# A minibinder against a DUF4440 domain-containing protein

The target was a DUF4440 domain-containing protein.

Target sequence: MEKNSIVTAEIELLTAIRNSDIAVLEKLLHDDLLFNMPDGQTITKEFDLNSYRSGKMKIDSLEASDQIINVIGDSAVVAVTVSLKGAYDNNPINGVLKYIRVWKQFDDNLKVIAGSCVQLA

Starting binder: LAELLRFIRGNVEELRGGLDSPDAYALAIFIFFLILEAQQEIARNGAPQGQVRELEELRRQLREATREVRRRES

Structure prediction before any mutation:
């Protein structure tokens, strides 16, 4: 597994989120993934996908910075800061969140298997 | 801050009212971001203790409502 593959996968993930591209997200997210929100809730792949399926969330920008990638065997741990701007039903949302995301290689596919984030701003 | 807290409270009540998935999931995410905004405002500007306590109660109510949404999913 090479770092450049993870860089590409991270870009694909953020692009899919920005576009609410369910088909790409279903491909990139492992079915058994667990993710911790900053408020301490653990959410699943289906929870995440359902929020996009509503059609009420619109993401205007997702900007990554300060990305660190450690490749560990067939897995990679990513630390990254993401600045989000968007809207829910025309109500603005904004946030700066710092993520840990874990990717794992499955045959020819990389999938997110775990993550958590904290609020920076 | 008072208007933001009223807006959060109204949205939490709507979520607790039993919205259909996926609308319930999207609304829960929205309330989460509104709470983040309120926390940032308190951190910058301070707030009366009553407003701080109200925000903490709304956070608790969001967690409970979100758990209920997940329980209804089959």
């Amino acid at each position: 597994m090479e770092k450049n593959s993870i860089v590409t996968a991270e870009i694909e993930l953020l692009t899919a989120i920005r576009n609410s591209d369910i088909a790409v997200l279903e491909k990139l997210l492992h079915d058994d993934l667990l993710f911790n929100m900053p408020d301490g809730q653990t959410i699943t792949k289906e929870f995440d996908l359902n929020s996009y399926r509503s059609g009420k969330m619109k993401i205007d920008s997702l900007e990554a910075s300060d990305q660190i990638i450690n490749v560990i065997g067939d897995s990679a741990v990513v630390a990254v800061t993401v600045s989000l701007k968007g809207a829910y039903d025309n109500n603005p949302i904004n946030g700066v969140l710092k993520y840990i995301r874990v990717w794992k290689q499955f045959d020819d596919n990389l999938k997110v298997i775990a993550g958590s984030c904290v609020q920076l701003a | 801050l008072a208007e933001l807290l009223r807006f959060i409270r109204g949205n939490v009540e709507e979520l607790r009212g039993g919205l259909d998935s996926p609308d319930a999931y999207a609304l829960a995410i929205f309330i989460f971001f509104l709470i983040l905004e309120a926390q940032q405002e308190i951190a910058r500007n301070g707030a009366p203790q009553g407003q701080v306590r109200e925000l903490e109660e709304l956070r608790r109510q969001l967690r409970e409502a979100t758990r209920e949404v997940r329980r209804r999913e089959s």

Nothing was measured experimentally: all structures and binding effects are computational predictions.

## The first half of helix 2 and its partners in other helices

The first round combined F7->I in the binder's helix 1 with F30->L in helix 2. Modeling suggested that the binder lost affinity, and the starting design was kept. F7 had rested on target N91, and F30 against target Y88, N91 and I93. The variant could not be placed reliably on the target, so its contacts were unknown. Losing aromatic surface may have mattered, but neither edit could be singled out.

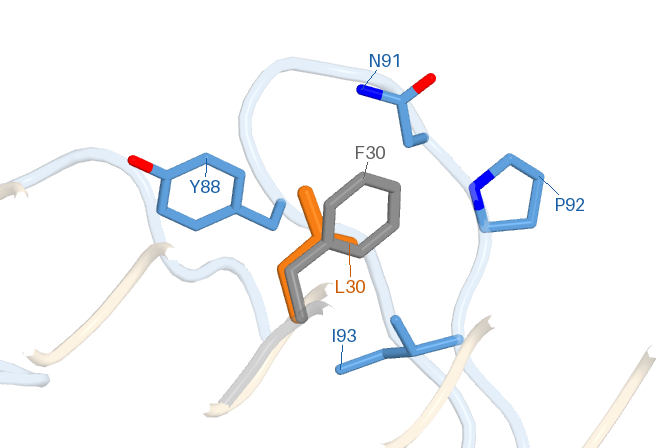
Binder F30->L, with the old side chain in gray, the new one in orange, and target Y88, N91, P92 and I93 in blue. Throughout, dashed lines are the polar contacts of just the one model drawn; some don't hold up in repeat predictions, and the text doesn't count them.

Carrying D23->E in helix 2, the binder was predicted to be essentially unchanged in binding, and the edit was not retained. D23 had only grazed target S54 and K56, whereas the longer glutamate lay against K56 and formed a salt bridge. Such ion pairs often yield little, because both charges give up favorable contact with water.

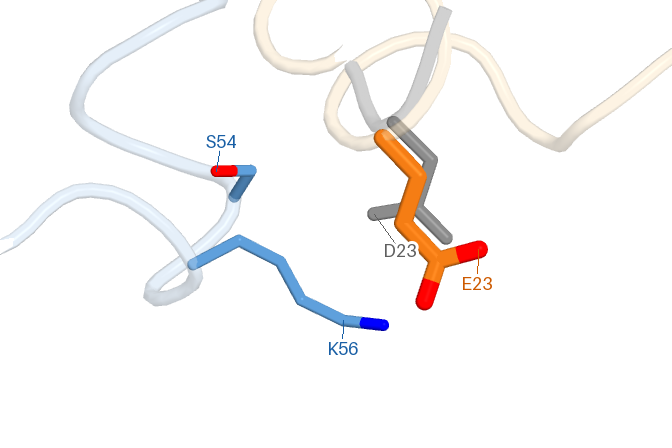
Binder D23->E beside target S54 and K56.

When it came to D23->E together with R70->K in helix 3, predicted binding stayed about where it was, and neither edit was kept. E23 again paired with target K56. Like the arginine, K70 hydrogen-bonded to the backbone of target T42 and leaned on target F47, suggesting that one long cationic side chain could stand in for the other.

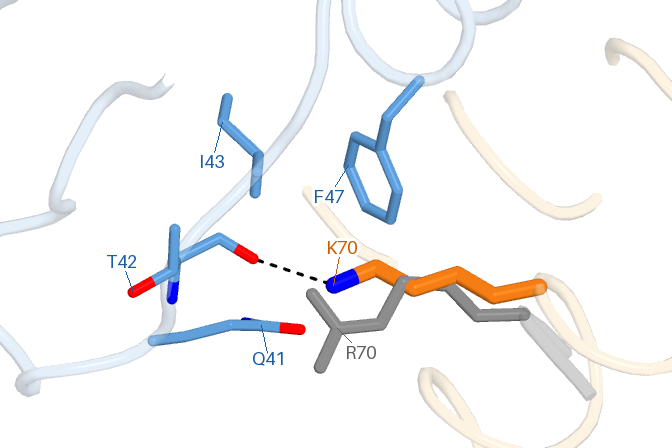
Binder R70->K near target Q41, T42, I43 and F47.

The round pairing D23->L with F30->L gave a binder predicted to be far looser than the best design so far, and it was discarded. No dependable bound arrangement emerged. Leucine removed both the negative charge near target K56 and the ring beside target Y88, and either loss could have contributed.

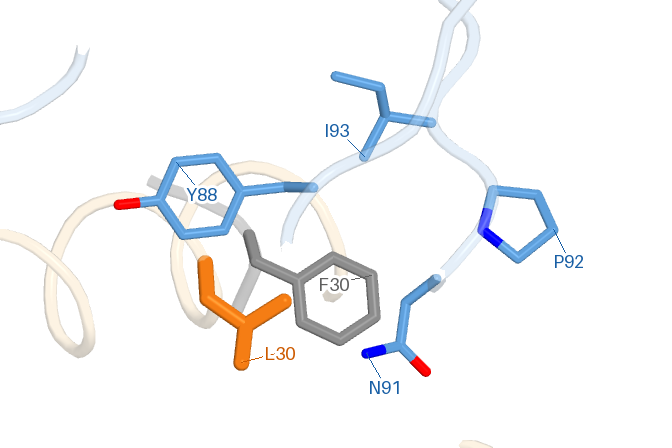
Binder F30->L with target Y88, N91, P92 and I93.

## Around target D39 and Q119

After T66->R in helix 3, the binder was expected to roughly match the best design so far in affinity, and threonine stayed. Arginine preserved the contacts with target Q41 and F47 and added a salt bridge to D39 in a target loop. Meanwhile binder R70 lost contact with F47, which may have offset the new pairing.

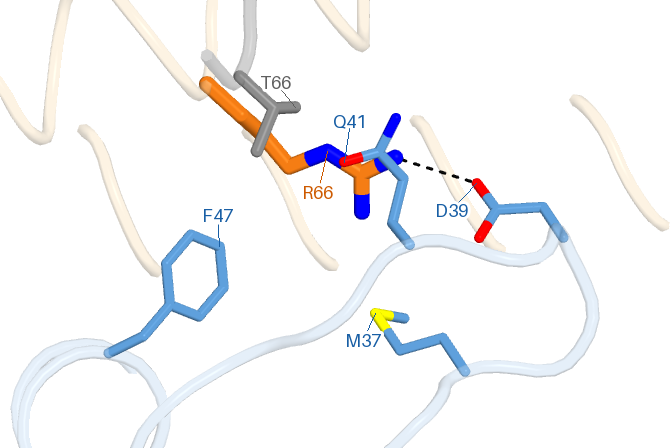
Binder T66->R among target M37, D39, Q41 and F47.

On the next prediction, F32->K in helix 2 made binding no different to speak of, and it was set aside. The phenylalanine had covered target M37, P38 and D39. Lysine gave up P38, which binder L36 picked up, but formed a salt bridge with D39 and a hydrogen bond to target Q41. Polar gains apparently balanced the loss of nonpolar surface.

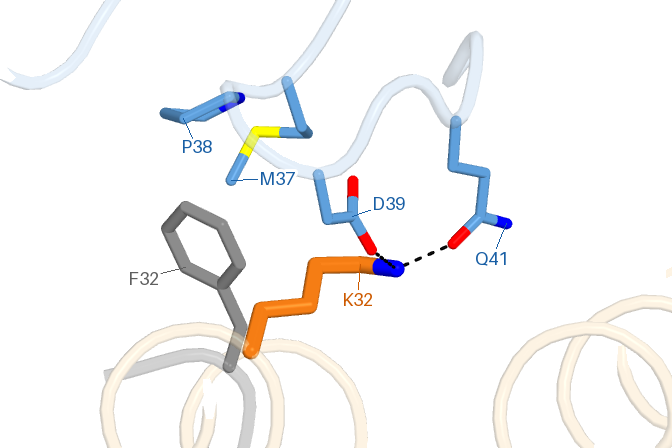
Binder F32->K facing target M37, P38, D39 and Q41.

The next round joined L36->F in helix 2 to L62->H in helix 3. Modeling suggested that the binder gained affinity, and this became the best design so far. L36 had touched target Q119, and the larger ring also reached target A121. H62, like the leucine, only brushed target D39, and now Q41 as well.

Elsewhere, binder D23 and F32 gained contact with target K56 and Q119 respectively, while binder F33 and Q40 lost target L84 and A121. Broader coverage of the target strand by F36 was a plausible explanation, although the edits were never separated.

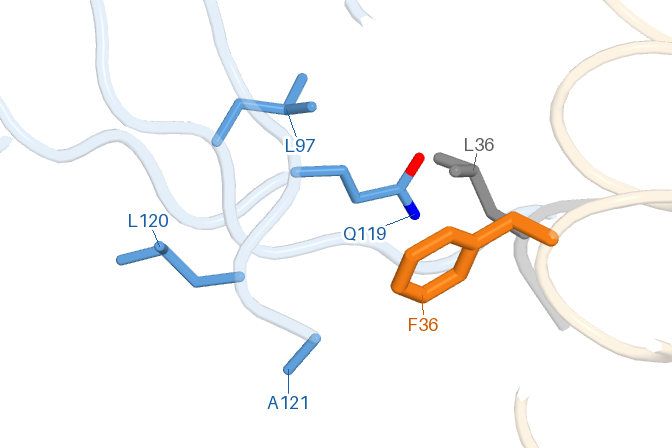
Binder L36->F beside target L97, Q119, L120 and A121.

## Along the binding face of helix 2

Carrying L27->W, the binder was impaired in predicted binding relative to the best design so far, so leucine remained. Both side chains lay against target Y88. With tryptophan, binder Y25 gained a hydrogen bond to target N50 and binder V69 met target F47, but binder F7 left target N91 and binder P22 left target N50 and R53. The bulky indole may have shifted how the binder sat.

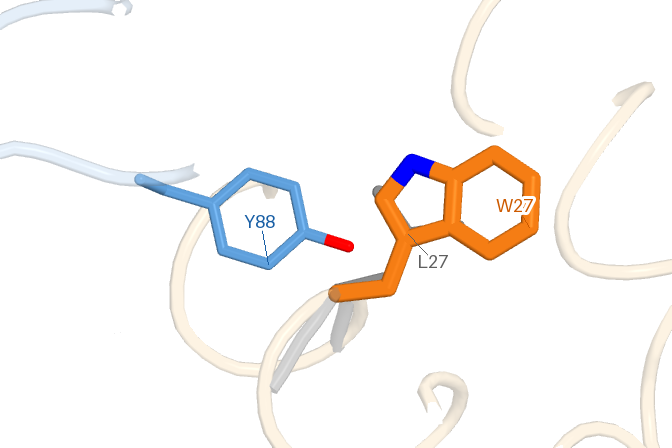
Binder L27->W against target Y88.

As for F33->Y, computed binding stayed about level, and the edit was dropped. Phenylalanine had contacted target I93 and Q119, while tyrosine kept only I93. Contacts of binder F7 with target N91 and binder P22 with target N50 also lapsed. The added hydroxyl seemed tolerated, but gained no hydrogen bond to the target.

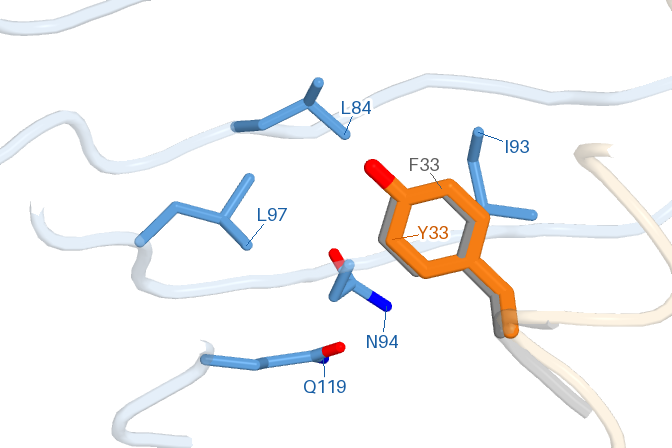
Binder F33->Y among target L84, I93, N94, L97 and Q119.

The F32->M variant was predicted to be tighter than the best design so far and took its place. Methionine held on to target M37, P38 and D39 but lost Q119, and binder F7 parted from target N91. A flexible, nonpolar chain may have fitted this loop better than a rigid ring, though the contacts alone did not explain the gain.

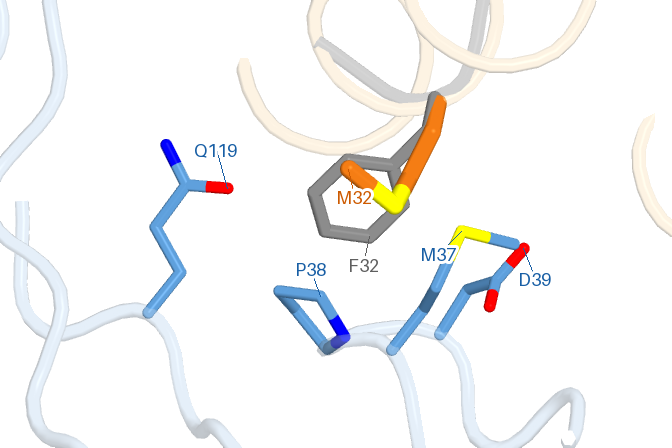
Binder F32->M with target M37, P38, D39 and Q119.

After F30->T, the binder showed a loss in predicted affinity, and phenylalanine was retained. Threonine still reached target Y88, N91 and I93, but a small, polar, β-branched residue presumably covered them less well and suited the helix less. Binder I29 also lost target M57. New contacts, including a salt bridge from binder D23 to target K56, evidently did not compensate.

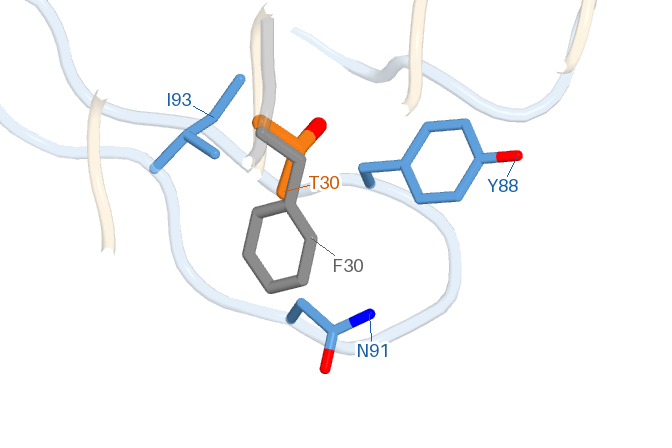
Binder F30->T beside target Y88, N91 and I93.

On the following prediction, Y25->P made binding stronger, and the edit was carried forward. Proline met the same target residues as tyrosine: F47, N50 and S51. Nearby, binder A26 settled against S51, and binder D23 exchanged its hydrogen bond to target S54 for packing there and a salt bridge with target K56. Binder P22 lost target R53 and S54. Proline is often accommodated in the first turn of a helix, where its compact ring may have allowed a closer approach.

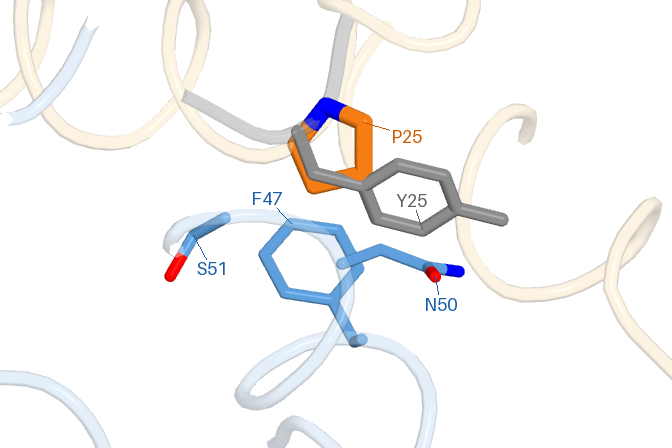
Binder Y25->P facing target F47, N50 and S51.

## Around target F47

The next round made two edits in helix 3, R70->I and E73->S. Modeling suggested a gain in affinity, and both entered the best design so far. R70 had hydrogen-bonded to the backbone of target T42 and lain against target T42, T44 and F47; isoleucine instead sat on target I43 and F47. S73 kept the glutamate's contacts with target E46 and F47 but lacked its hydrogen bonds to the F47 backbone and target N50.

Hydrophobic packing at position 70, or removal of a negative charge beside E46, might have outweighed the lost hydrogen bonds. The round could not distinguish these possibilities.

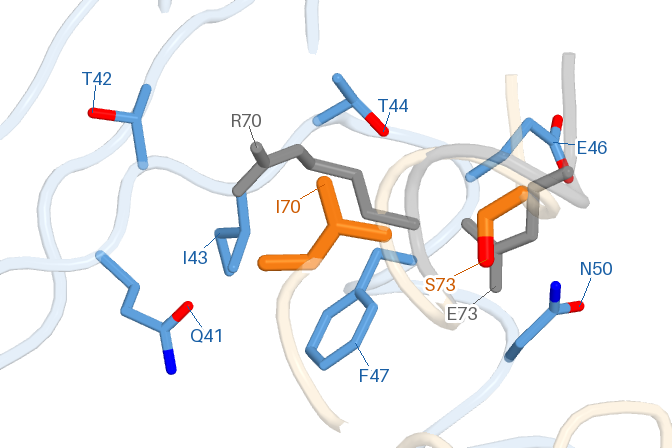
Binder R70->I and E73->S near target T42, I43, T44, E46, F47 and N50.

Carrying F30->L and I70->Q, the binder was predicted to bind less well than the best design so far, and neither edit was kept. L30 touched the same target residues as the ring had. Q70 retained target I43 and F47 and added hydrogen bonds to target T42 and T44, while binder A26 lost target M57 and binder S73 lost F47. Either the smaller surface of leucine or the cost of burying an amide could have been responsible.

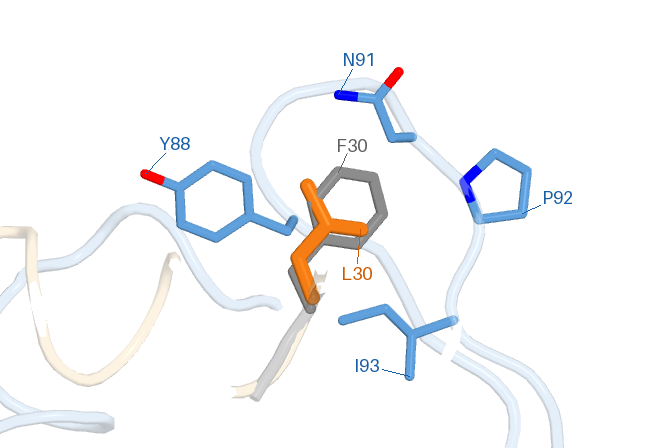
Binder F30->L next to target Y88, N91, P92 and I93.

When it came to A28->E in helix 2 with I70->L, computed binding got worse, and the pair was rejected. Alanine had scarcely reached target F47. Glutamate lay against it but brought a negative charge close to target D39. L70 kept the isoleucine's partners, yet binder R63 lost its hydrogen bond to the D39 backbone and its contact with target Q41, and binder T66 left F47. Repulsion was a plausible contributor, though it was not isolated.

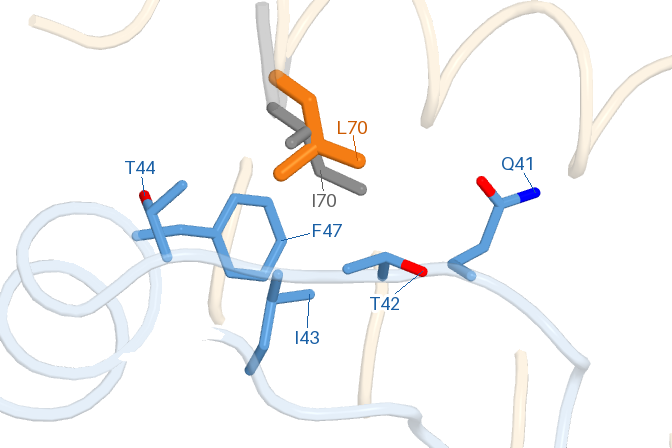
Binder I70->L with target Q41, T42, I43, T44 and F47.

A28->L alone was predicted to make binding weaker, and alanine stayed. Leucine made fuller contact with target F47, but binder T66 and S73 both lost theirs. Since an uncharged side chain also fared poorly, crowding around F47 offered an explanation consistent with both replacements of A28.

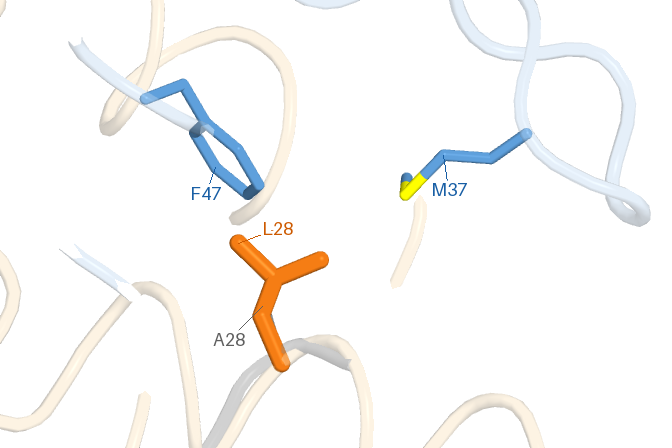
Binder A28->L beside target M37 and F47.

## The interface as a whole

The best design overall carried Y25->P, F32->M, L36->F, L62->H, R70->I and E73->S. It was predicted to bind far better than the start, and its interface was modeled with confidence.

Final binder: LAELLRFIRGNVEELRGGLDSPDAPALAIFIMFLIFEAQQEIARNGAPQGQVRELEELRRQHREATREVIRRSS

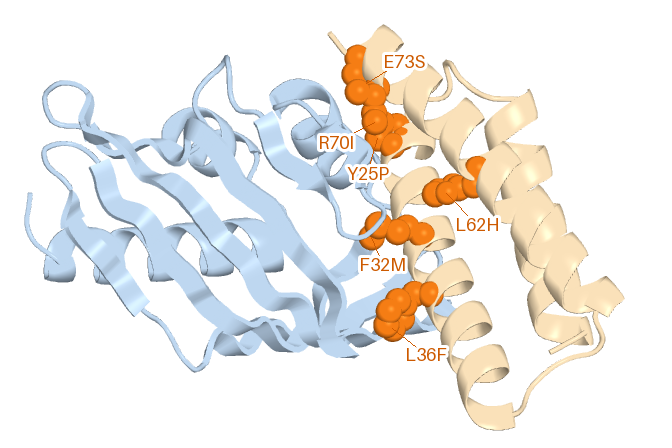
The final complex, with the target in pale blue, the binder in pale orange and the side chains that differ from the start as orange spheres.

The predictions favored a largely nonpolar face on binder helix 2. Phenylalanine suited position 30, against target Y88, N91 and I93, and every variant replacing it fared worse, although only threonine was tested alone. Proline suited position 25, and methionine suited position 32 over target M37 to D39. Binder A26, L27, I29 and F33 filled out this face, with F36 extending it to target Q119 and A121.

On helix 3, binder T66, V69, I70 and S73 gathered around target F47, while binder R63 hydrogen-bonded to the backbone of target D39. Hydrophobic I70 and small S73 were favored as a pair, as were F36 and H62. The predictions argued against added bulk at binder positions 27 and 28, and edits that introduced salt bridges to target K56 or D39 directly brought no clear benefit.